A nanobody against the bacterial UPF0235 protein AUK45_00815

The target is the UPF0235 protein AUK45_00815, from bacteria.

Target sequence: MKYLRIKVIPKSPKTEIVGELDDGTIKIRVAAPPEKGKANAELIKFLAKHFGINKSDIKIISGKSEPLKLVKIES

Starting nanobody, numbered sequentially along the chain: QVQLQESGGGLVQPGGSLRLSCAASGRIFSDDWWSWFRQAPGKEREFVAVAPSPGSTNFYADSVQGRFTVSRDDAKNTVYLQMNSLKPEDTAVYYCAILRRRGYILTPAYWGQGTQVTVSA

In silico complex, binder last:
């Protein structure tokens, strides 16, 4: 089990990791609007590809409607 | 080595409140995260709350958001979970954990033995 703290920047032209904050938060821009879970879905898709795992192994466990999210990865 | 000891569990009626404590012995780093997890019978252990370093935003599972408050007392090397508006579905063994950072990944490094919370009429 692994946990990630992610700050999402929505409405971006490309989905990518753009940096790490001093407290270990990862900034990820997402190519999706923030509304109706679209940014969350794009984030999960990106993380699945990035880690080479199934989308079903990735859960947003806190901050579903906020830019600052806690994500669990099943491994 | 770090040892964690939870206390404050018990039997409470629906709508009631309970305050859990978790005291650490041993060294806790400033970038360690204090967290609460729970496990109901026949279910997997699930995330409840985390108190990162002072000044950082706390995180809560959606199921407890607005009802539970996590806080830490650095002088006592202790983390707390204030549980309000308790429901029968909150019945579980509650575990304190230290999440340790390696890069941007947080991994549970230490677990307490757990304290039982039972919400029943």
């Amino acid at each position: 089990m692994k946990y990630l703290r992610i700050k999402v920047i929505p409405k971006s032209p490309k989905t990518e990791i753009v940096g790490e904050l001093d407290d270990g938060t990862i900034k990820i821009r997402v190519a999706a609007p923030p509304e109706k879970g679209k940014a969350n879905a794009e984030l999960i898709k990106f993380l699945a590809k990035h880690f080479g795992i199934n989308k079903s192994d990735i859960k947003i466990i806190s901050g579903k409607s906020e830019p600052l999210k806690l994500v669990k990865i099943e491994s | 080595q770090v040892q964690l000891q939870e206390s404050g569990g018990g039997l409470v009626q629906p709508g009631g409140s309970l305050r859990l404590s978790c005291a650490a012995s041993g060294r806790i780093f400033s970038d360690d995260w204090w967290s609460w997890f729970r496990q109901a019978p026949g279910k997997e252990r699930e995330f409840v709350a985390v108190a990162p370093s002072p000044g950082s935003t706390n995180f809560y599972a959606d199921s407890v958001q607005g009802r539970f408050t996590v806080s830490r007392d650095d002088a006592k090397n202790t983390v707390y979970l204030q549980m309000n508006s308790l429901k029968p579905e909150d019945t579980a063994v509650y575990y304190c954990a230290i999440l340790r950072r390696r890069g941007y990944i947080l991994t549970p490094a230490y677990w307490g033995q757990g304290t039982q919370v039972t919400v029943s009429a």

All structures and effects on binding described here are computed, not measured.

The first candidate carries T57->P in CDR2, where the threonine rests against the target's L68. Its predicted affinity matches that of the running best, the starting design, which stays in place. Proline keeps the L68 contact, so the threonine hydroxyl appears dispensable.

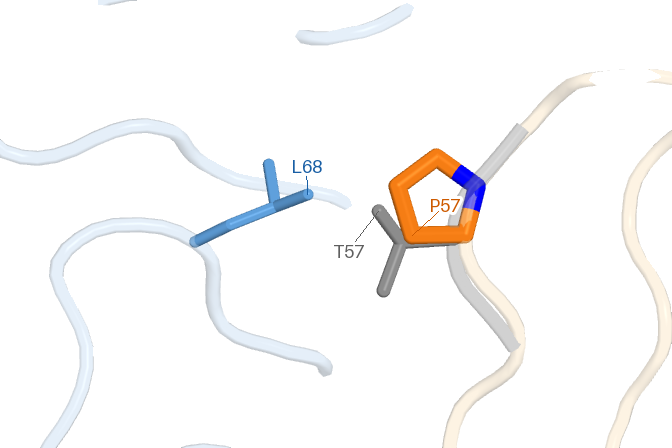
T57->P beside the target's L68, with the old side chain in gray, the new one in orange and target residues in blue. Throughout, dashed lines are the polar contacts of just the one model drawn; the text goes by what most predictions agree on, which may be fewer bonds.

The next replacement is S56->G, at a CDR2 serine that only grazes the target's R5 and D23. In this variant, the modelled bond with the target is about as strong as in the running best, and serine stays. Glycine makes no lasting contact, which suggests that the serine contributes little.

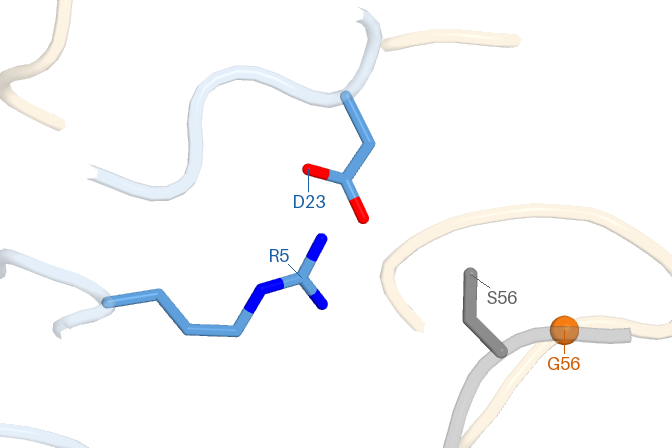
S56->G with the target's R5 and D23.

S56->H puts a ring at the same lightly engaged position. In comparison to the running best, this binder shows essentially no change in predicted affinity and is set aside. Histidine lies against the target's D23 without a hydrogen bond, and simple contact there seems to add little.

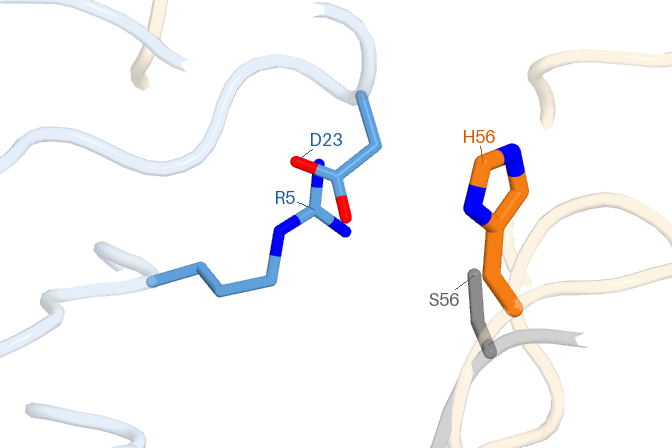
S56->H with the target's R5 and D23.

W33->F and Y104->E come together. The CDR1 tryptophan touches the target's R5 and L70, and the CDR3 tyrosine its L4 and I26. Predicted affinity decreases relative to the running best, and neither is kept. The smaller phenylalanine no longer reaches L70, while glutamate leaves L4, retains I26 and forms a hydrogen bond to the target's H50. Lost hydrophobic contact at either site could be responsible.

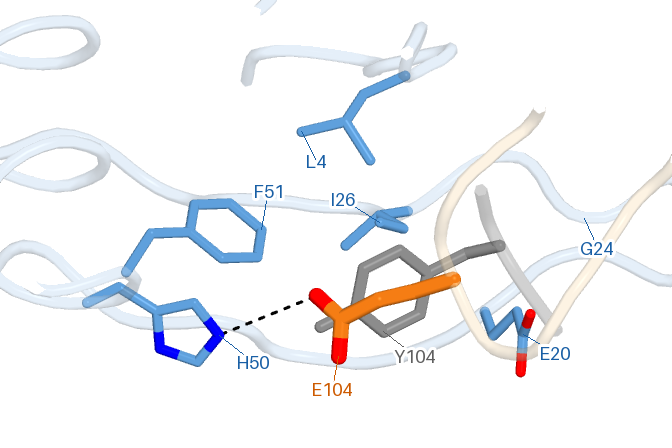
Y104->E with target residues including L4, I26 and H50.

Another candidate pairs I28->V, at a CDR1 residue with no lasting target contact, with S56->Q, at the serine near the target's R5 and D23. Its bond with the target is predicted to be much stronger, and it becomes the running best with both replacements. V28 also stays clear of the target, whereas Q56 hydrogen bonds to R5. A neutral amide long enough to accept a bond from arginine is a plausible explanation, although the two replacements are not tested apart.

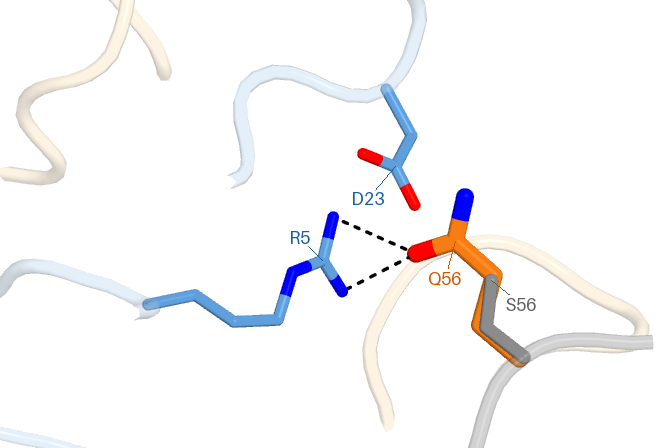
S56->Q with the target's R5 and D23.

Q56->R exchanges that amide, the partner of the target's R5, for a positive group. Compared with the running best, the binder shows a large predicted loss of affinity, so glutamine stays. Arginine lies against the target's D23 but cannot accept a hydrogen bond from R5, and the binder's R101 loses a bond to the D23 backbone. Both losses probably matter.

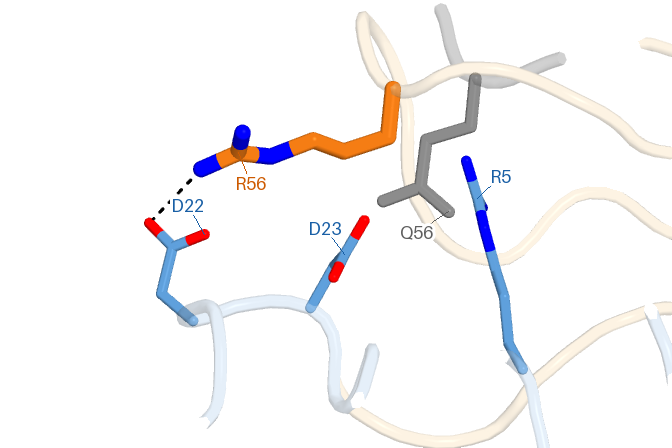
Q56->R with the target's R5, D22 and D23.

Y104->P replaces a tyrosine that, in the running best, spreads over the target's L4, E20, G24 and I26. Predicted affinity increases, and the proline is carried forward. It touches only E20 and I26, so added contact is not the reason. Proline may hold CDR3 in a suitable shape, and an unfavorable approach between the binder's E44 and the target's E74 also disappears.

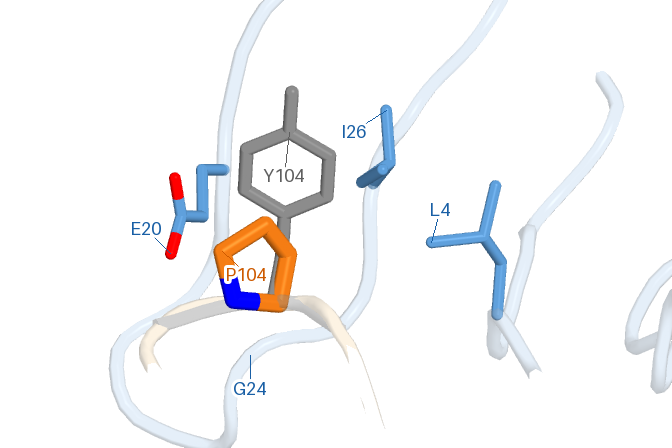
Y104->P with the target's L4, E20, G24 and I26.

F59->M and G103->H are made together. The CDR2 phenylalanine sits among the target's R5, S62, L68, K69 and L70, while the CDR3 glycine just brushes its E20 and G24. The modelled bond is much weaker than in the running best, and both are dropped. Methionine keeps the same neighbors and histidine hydrogen bonds to E20, but the binder's T57, P104 and L106 lose side-chain contact with the target's L68, E20 and Y3, respectively. Either the loss of a flat ring or a bulky substitute for glycine could unsettle the fit.

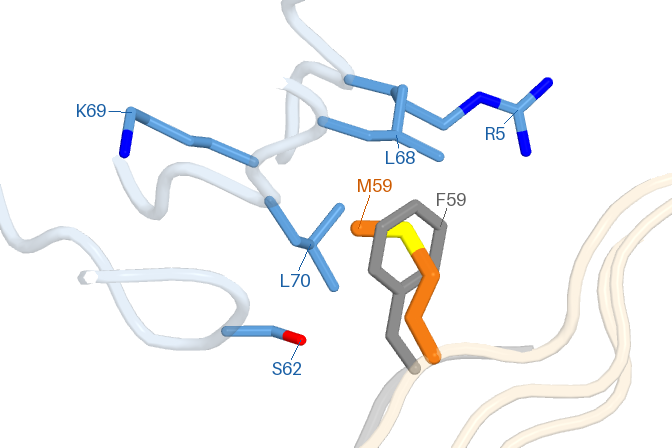
F59->M with the target's R5, S62, L68, K69 and L70.

Q56->R returns, now alongside P104, again replacing the glutamine bonded to the target's R5. Against the running best, it shows a large loss of predicted affinity and is not kept. The arginine touches the target's D23 but also comes close to R5. Repulsion between like charges probably compounds the missing hydrogen bond.

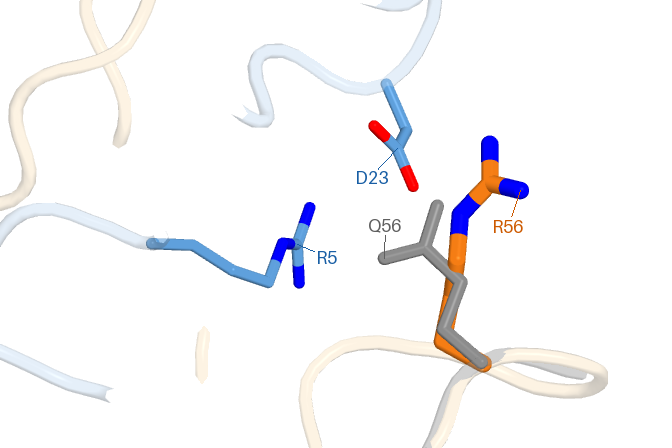
Q56->R with the target's R5 and D23.

P52->T alters a CDR2 proline at the fringe of the target's R5. Predicted affinity falls relative to the running best, so proline remains. Threonine is just as marginal to R5, and the binder's T107 loses touch with the target's K2. The local contacts do not explain the result, though proline may support the loop's shape.

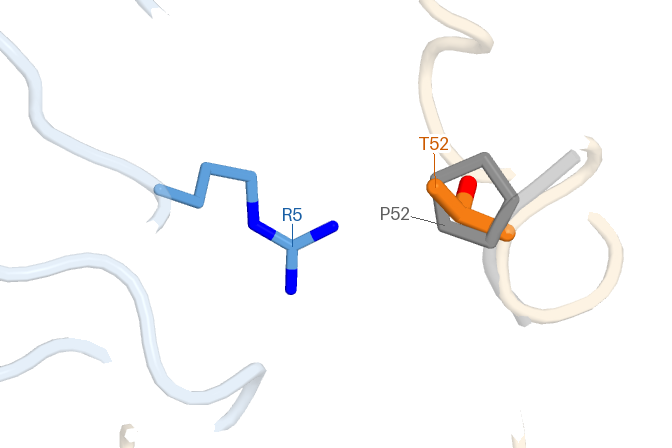
P52->T with the target's R5.

L99->I changes the branching of a CDR3 side chain that leans on the target's Y3. In this variant, the bond is predicted to be much weaker than in the running best, and leucine stays. Isoleucine makes no lasting target contact, and the binder's T57, F59 and P104 lose contacts too. Leucine branches farther from the backbone, which apparently lets it meet the tyrosine ring. Equal size and hydrophobicity do not seem to suffice.

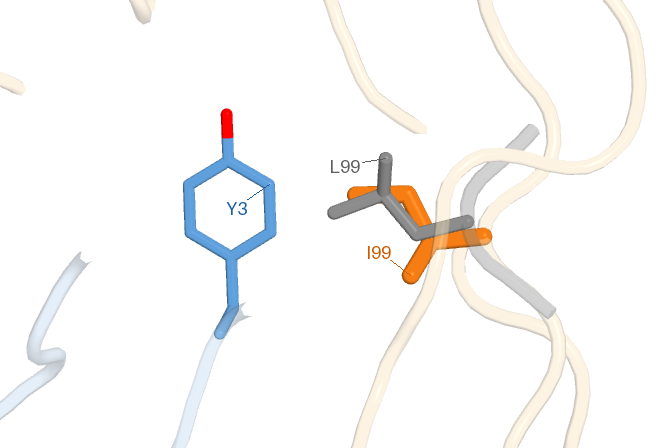
L99->I with the target's Y3.

The next candidate combines F59->I with L106->E. The phenylalanine spans the target's R5, S62 and L68 through L70, and the CDR3 leucine meets its Y3 through both side-chain contact and a backbone hydrogen bond. Compared with the running best, the binder shows a large predicted loss of affinity, and neither replacement is retained. Isoleucine reaches only R5 and L70, and glutamate keeps only the backbone bond. A new salt bridge from the binder's R101 to the target's E20 does not compensate. Reduced coverage at 59 or a charge at 106 could each be costly.

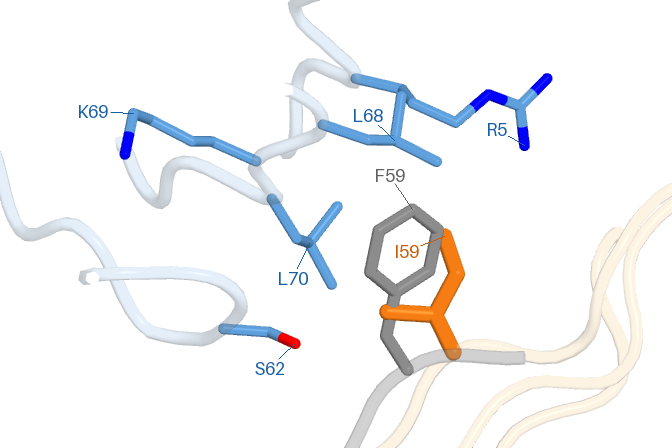
F59->I with the target's R5, S62, L68, K69 and L70.

L106->F changes that same partner of the target's Y3 on its own. Predicted affinity rises, and this candidate becomes the running best. Phenylalanine preserves the backbone bond but lacks leucine's side-chain contact with Y3. Elsewhere, the binder's Q56 gains a hydrogen bond to the target's D23, and the binder's D62 forms a salt bridge with the target's K64. The benefit may be indirect, through a small shift in how the nanobody sits.

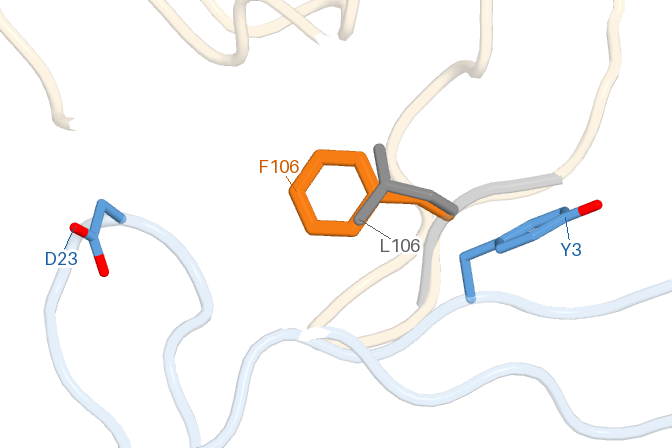
L106->F with the target's Y3 and D23.

I105->V shortens a CDR3 side chain lying against the target's K2 and L4. The modelled bond is about as strong as in the running best, which keeps its isoleucine. Valine reaches both neighbors, so a compact, branched hydrophobic residue seems sufficient.

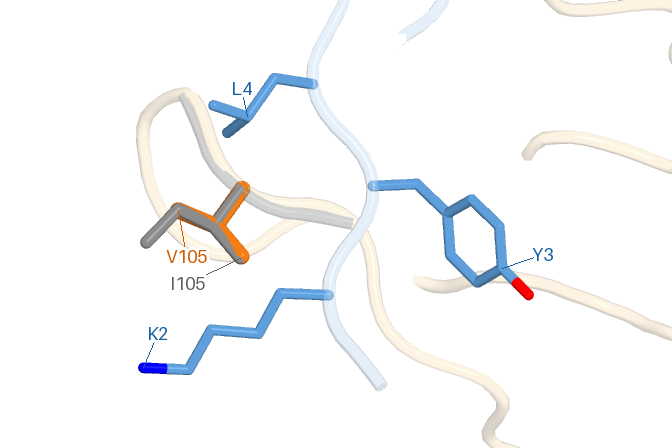
I105->V with the target's K2, Y3 and L4.

R101->Q replaces a CDR3 arginine that hydrogen bonds to the backbone of the target's D22 and rests against D23. In comparison to the running best, the binder shows a large loss of predicted affinity and is discarded. Glutamine only skims the target's G24, and the binder's Q56 loses its bond to D23. This acidic loop probably needs the reach and positive charge of arginine.

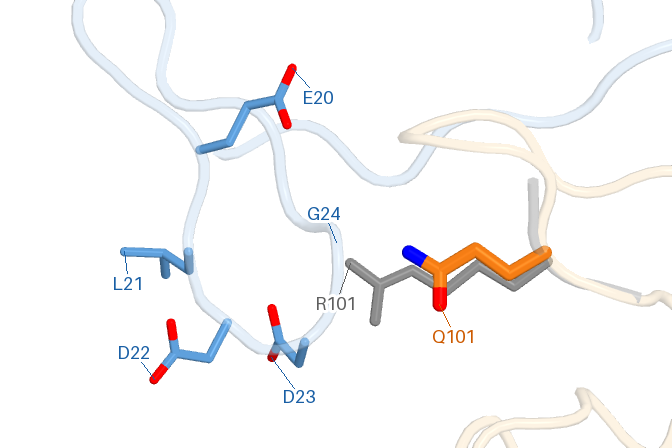
R101->Q with the target's E20 through G24.

R101->T puts a shorter polar residue in place of the same contacts with the target's D22 and D23. Predicted affinity drops sharply relative to the running best, and arginine again stays. Threonine does not engage the target, and the binder's Q56 and P104 lose their hold on the target's D23 and E20, respectively. The arginine thus appears to steady neighboring contacts as well.

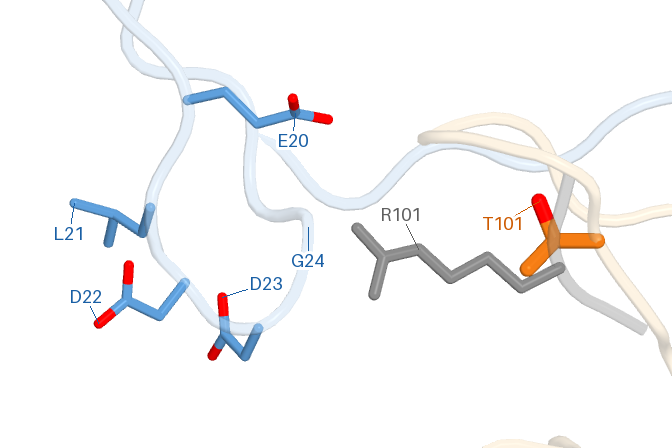
R101->T with the target's E20 through G24.

P104->Y and F106->R are tried as a pair. The proline touches the target's E20 and I26, and the phenylalanine bonds through its backbone to the target's Y3. The predicted bond with the target is much weaker than in the running best, and both are dropped. Tyrosine touches only I26. Arginine keeps the backbone bond but brings positive charge near the target's R5, and the binder's Q56 and R101 let go of the acidic loop. Repulsion may add to the cost of giving up proline, but their shares cannot be separated.

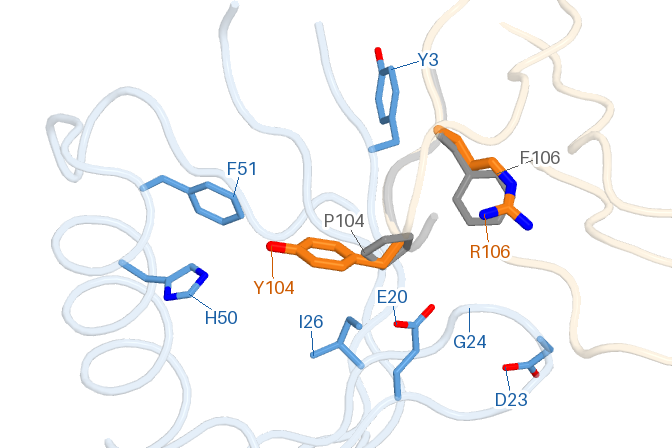
P104->Y and F106->R with target residues including Y3, E20, D23 and I26.

I105->M lengthens the side chain beside the target's K2 and L4. Compared with the running best, the binder shows a predicted loss of affinity, so isoleucine remains. Methionine keeps both contacts and extends to the target's F51, but the binder's R101 and P104 lose contact with the target's D23 and E20, respectively. Since the shorter valine is tolerated, the extra length or flexibility may displace the loop.

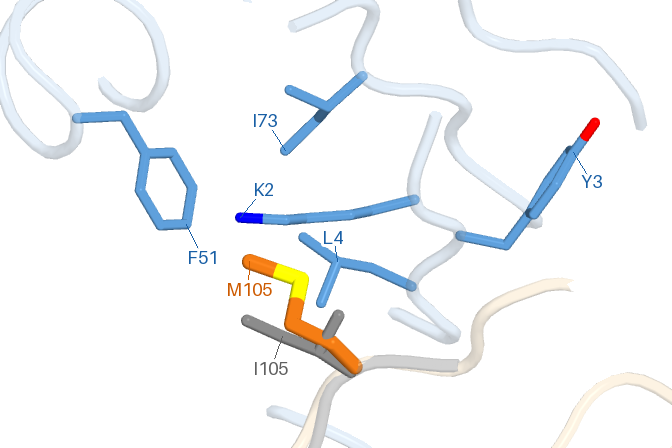
I105->M with target residues including K2, L4 and F51.

L99->R introduces a long, charged side chain where leucine meets the target's Y3. Predicted affinity decreases greatly relative to the running best, and leucine is retained. The complex cannot be modelled reliably, so the new contacts are unknown. Together with the isoleucine result, this suggests a site with strict requirements for shape.

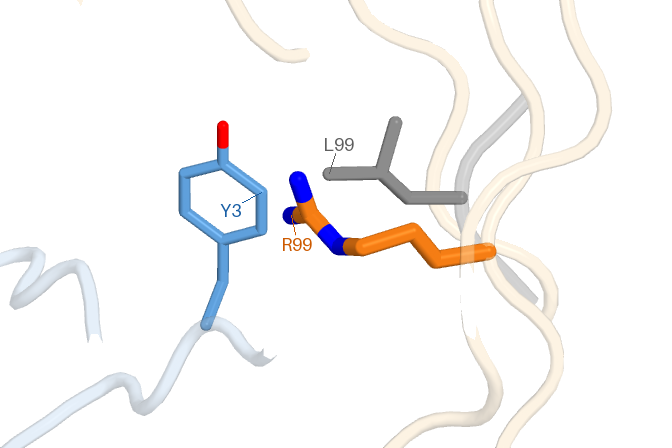
L99->R with the target's Y3.

The best design overall carries I28->V, S56->Q, Y104->P and L106->F. It is predicted to bind much more strongly than the starting nanobody, and its interface is modelled with confidence.

Final sequence: QVQLQESGGGLVQPGGSLRLSCAASGRVFSDDWWSWFRQAPGKEREFVAVAPSPGQTNFYADSVQGRFTVSRDDAKNTVYLQMNSLKPEDTAVYYCAILRRRGPIFTPAYWGQGTQVTVSA

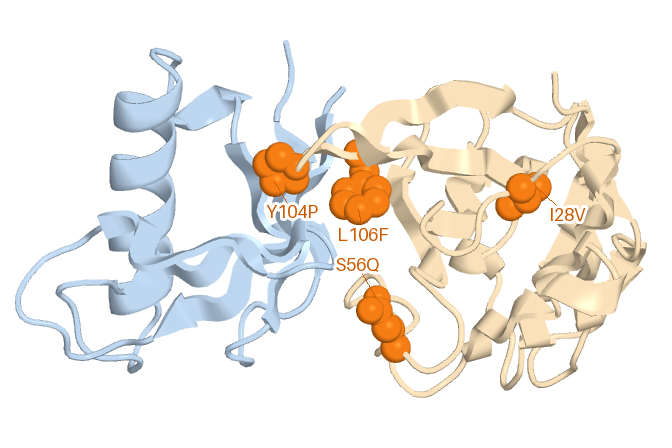
The whole final complex, with the target in pale blue, the binder in pale orange and the side chains that differ from the start as orange spheres.

The predictions favor a binder that covers the target's exposed strands with well-fitted nonpolar residues. The target's Y3 is met by the binder's F37, L99 and P108 and by the backbone of F106, with leucine preferred at 99. The surface around the target's L70 is covered by the binder's W33, F47 and F59, while the binder's Y60 bonds through its backbone to the target's S62. Aromatic residues are the safer choice at 33 and 59, though they are only replaced in combination with other changes. In CDR3, the predictions favor proline at 104, isoleucine or valine at 105 and phenylalanine at 106.

The favored polar contacts are a neutral glutamine at binder position 56, bridging the target's R5 and D23, and an arginine at 101, reaching the loop at the target's D22 and D23. The binder's D62 adds a salt bridge to the target's K64. The predictions argue against positive charge near the target's R5, shorter neutral residues at 101, a long flexible residue at 105 and threonine in place of the binder's P52.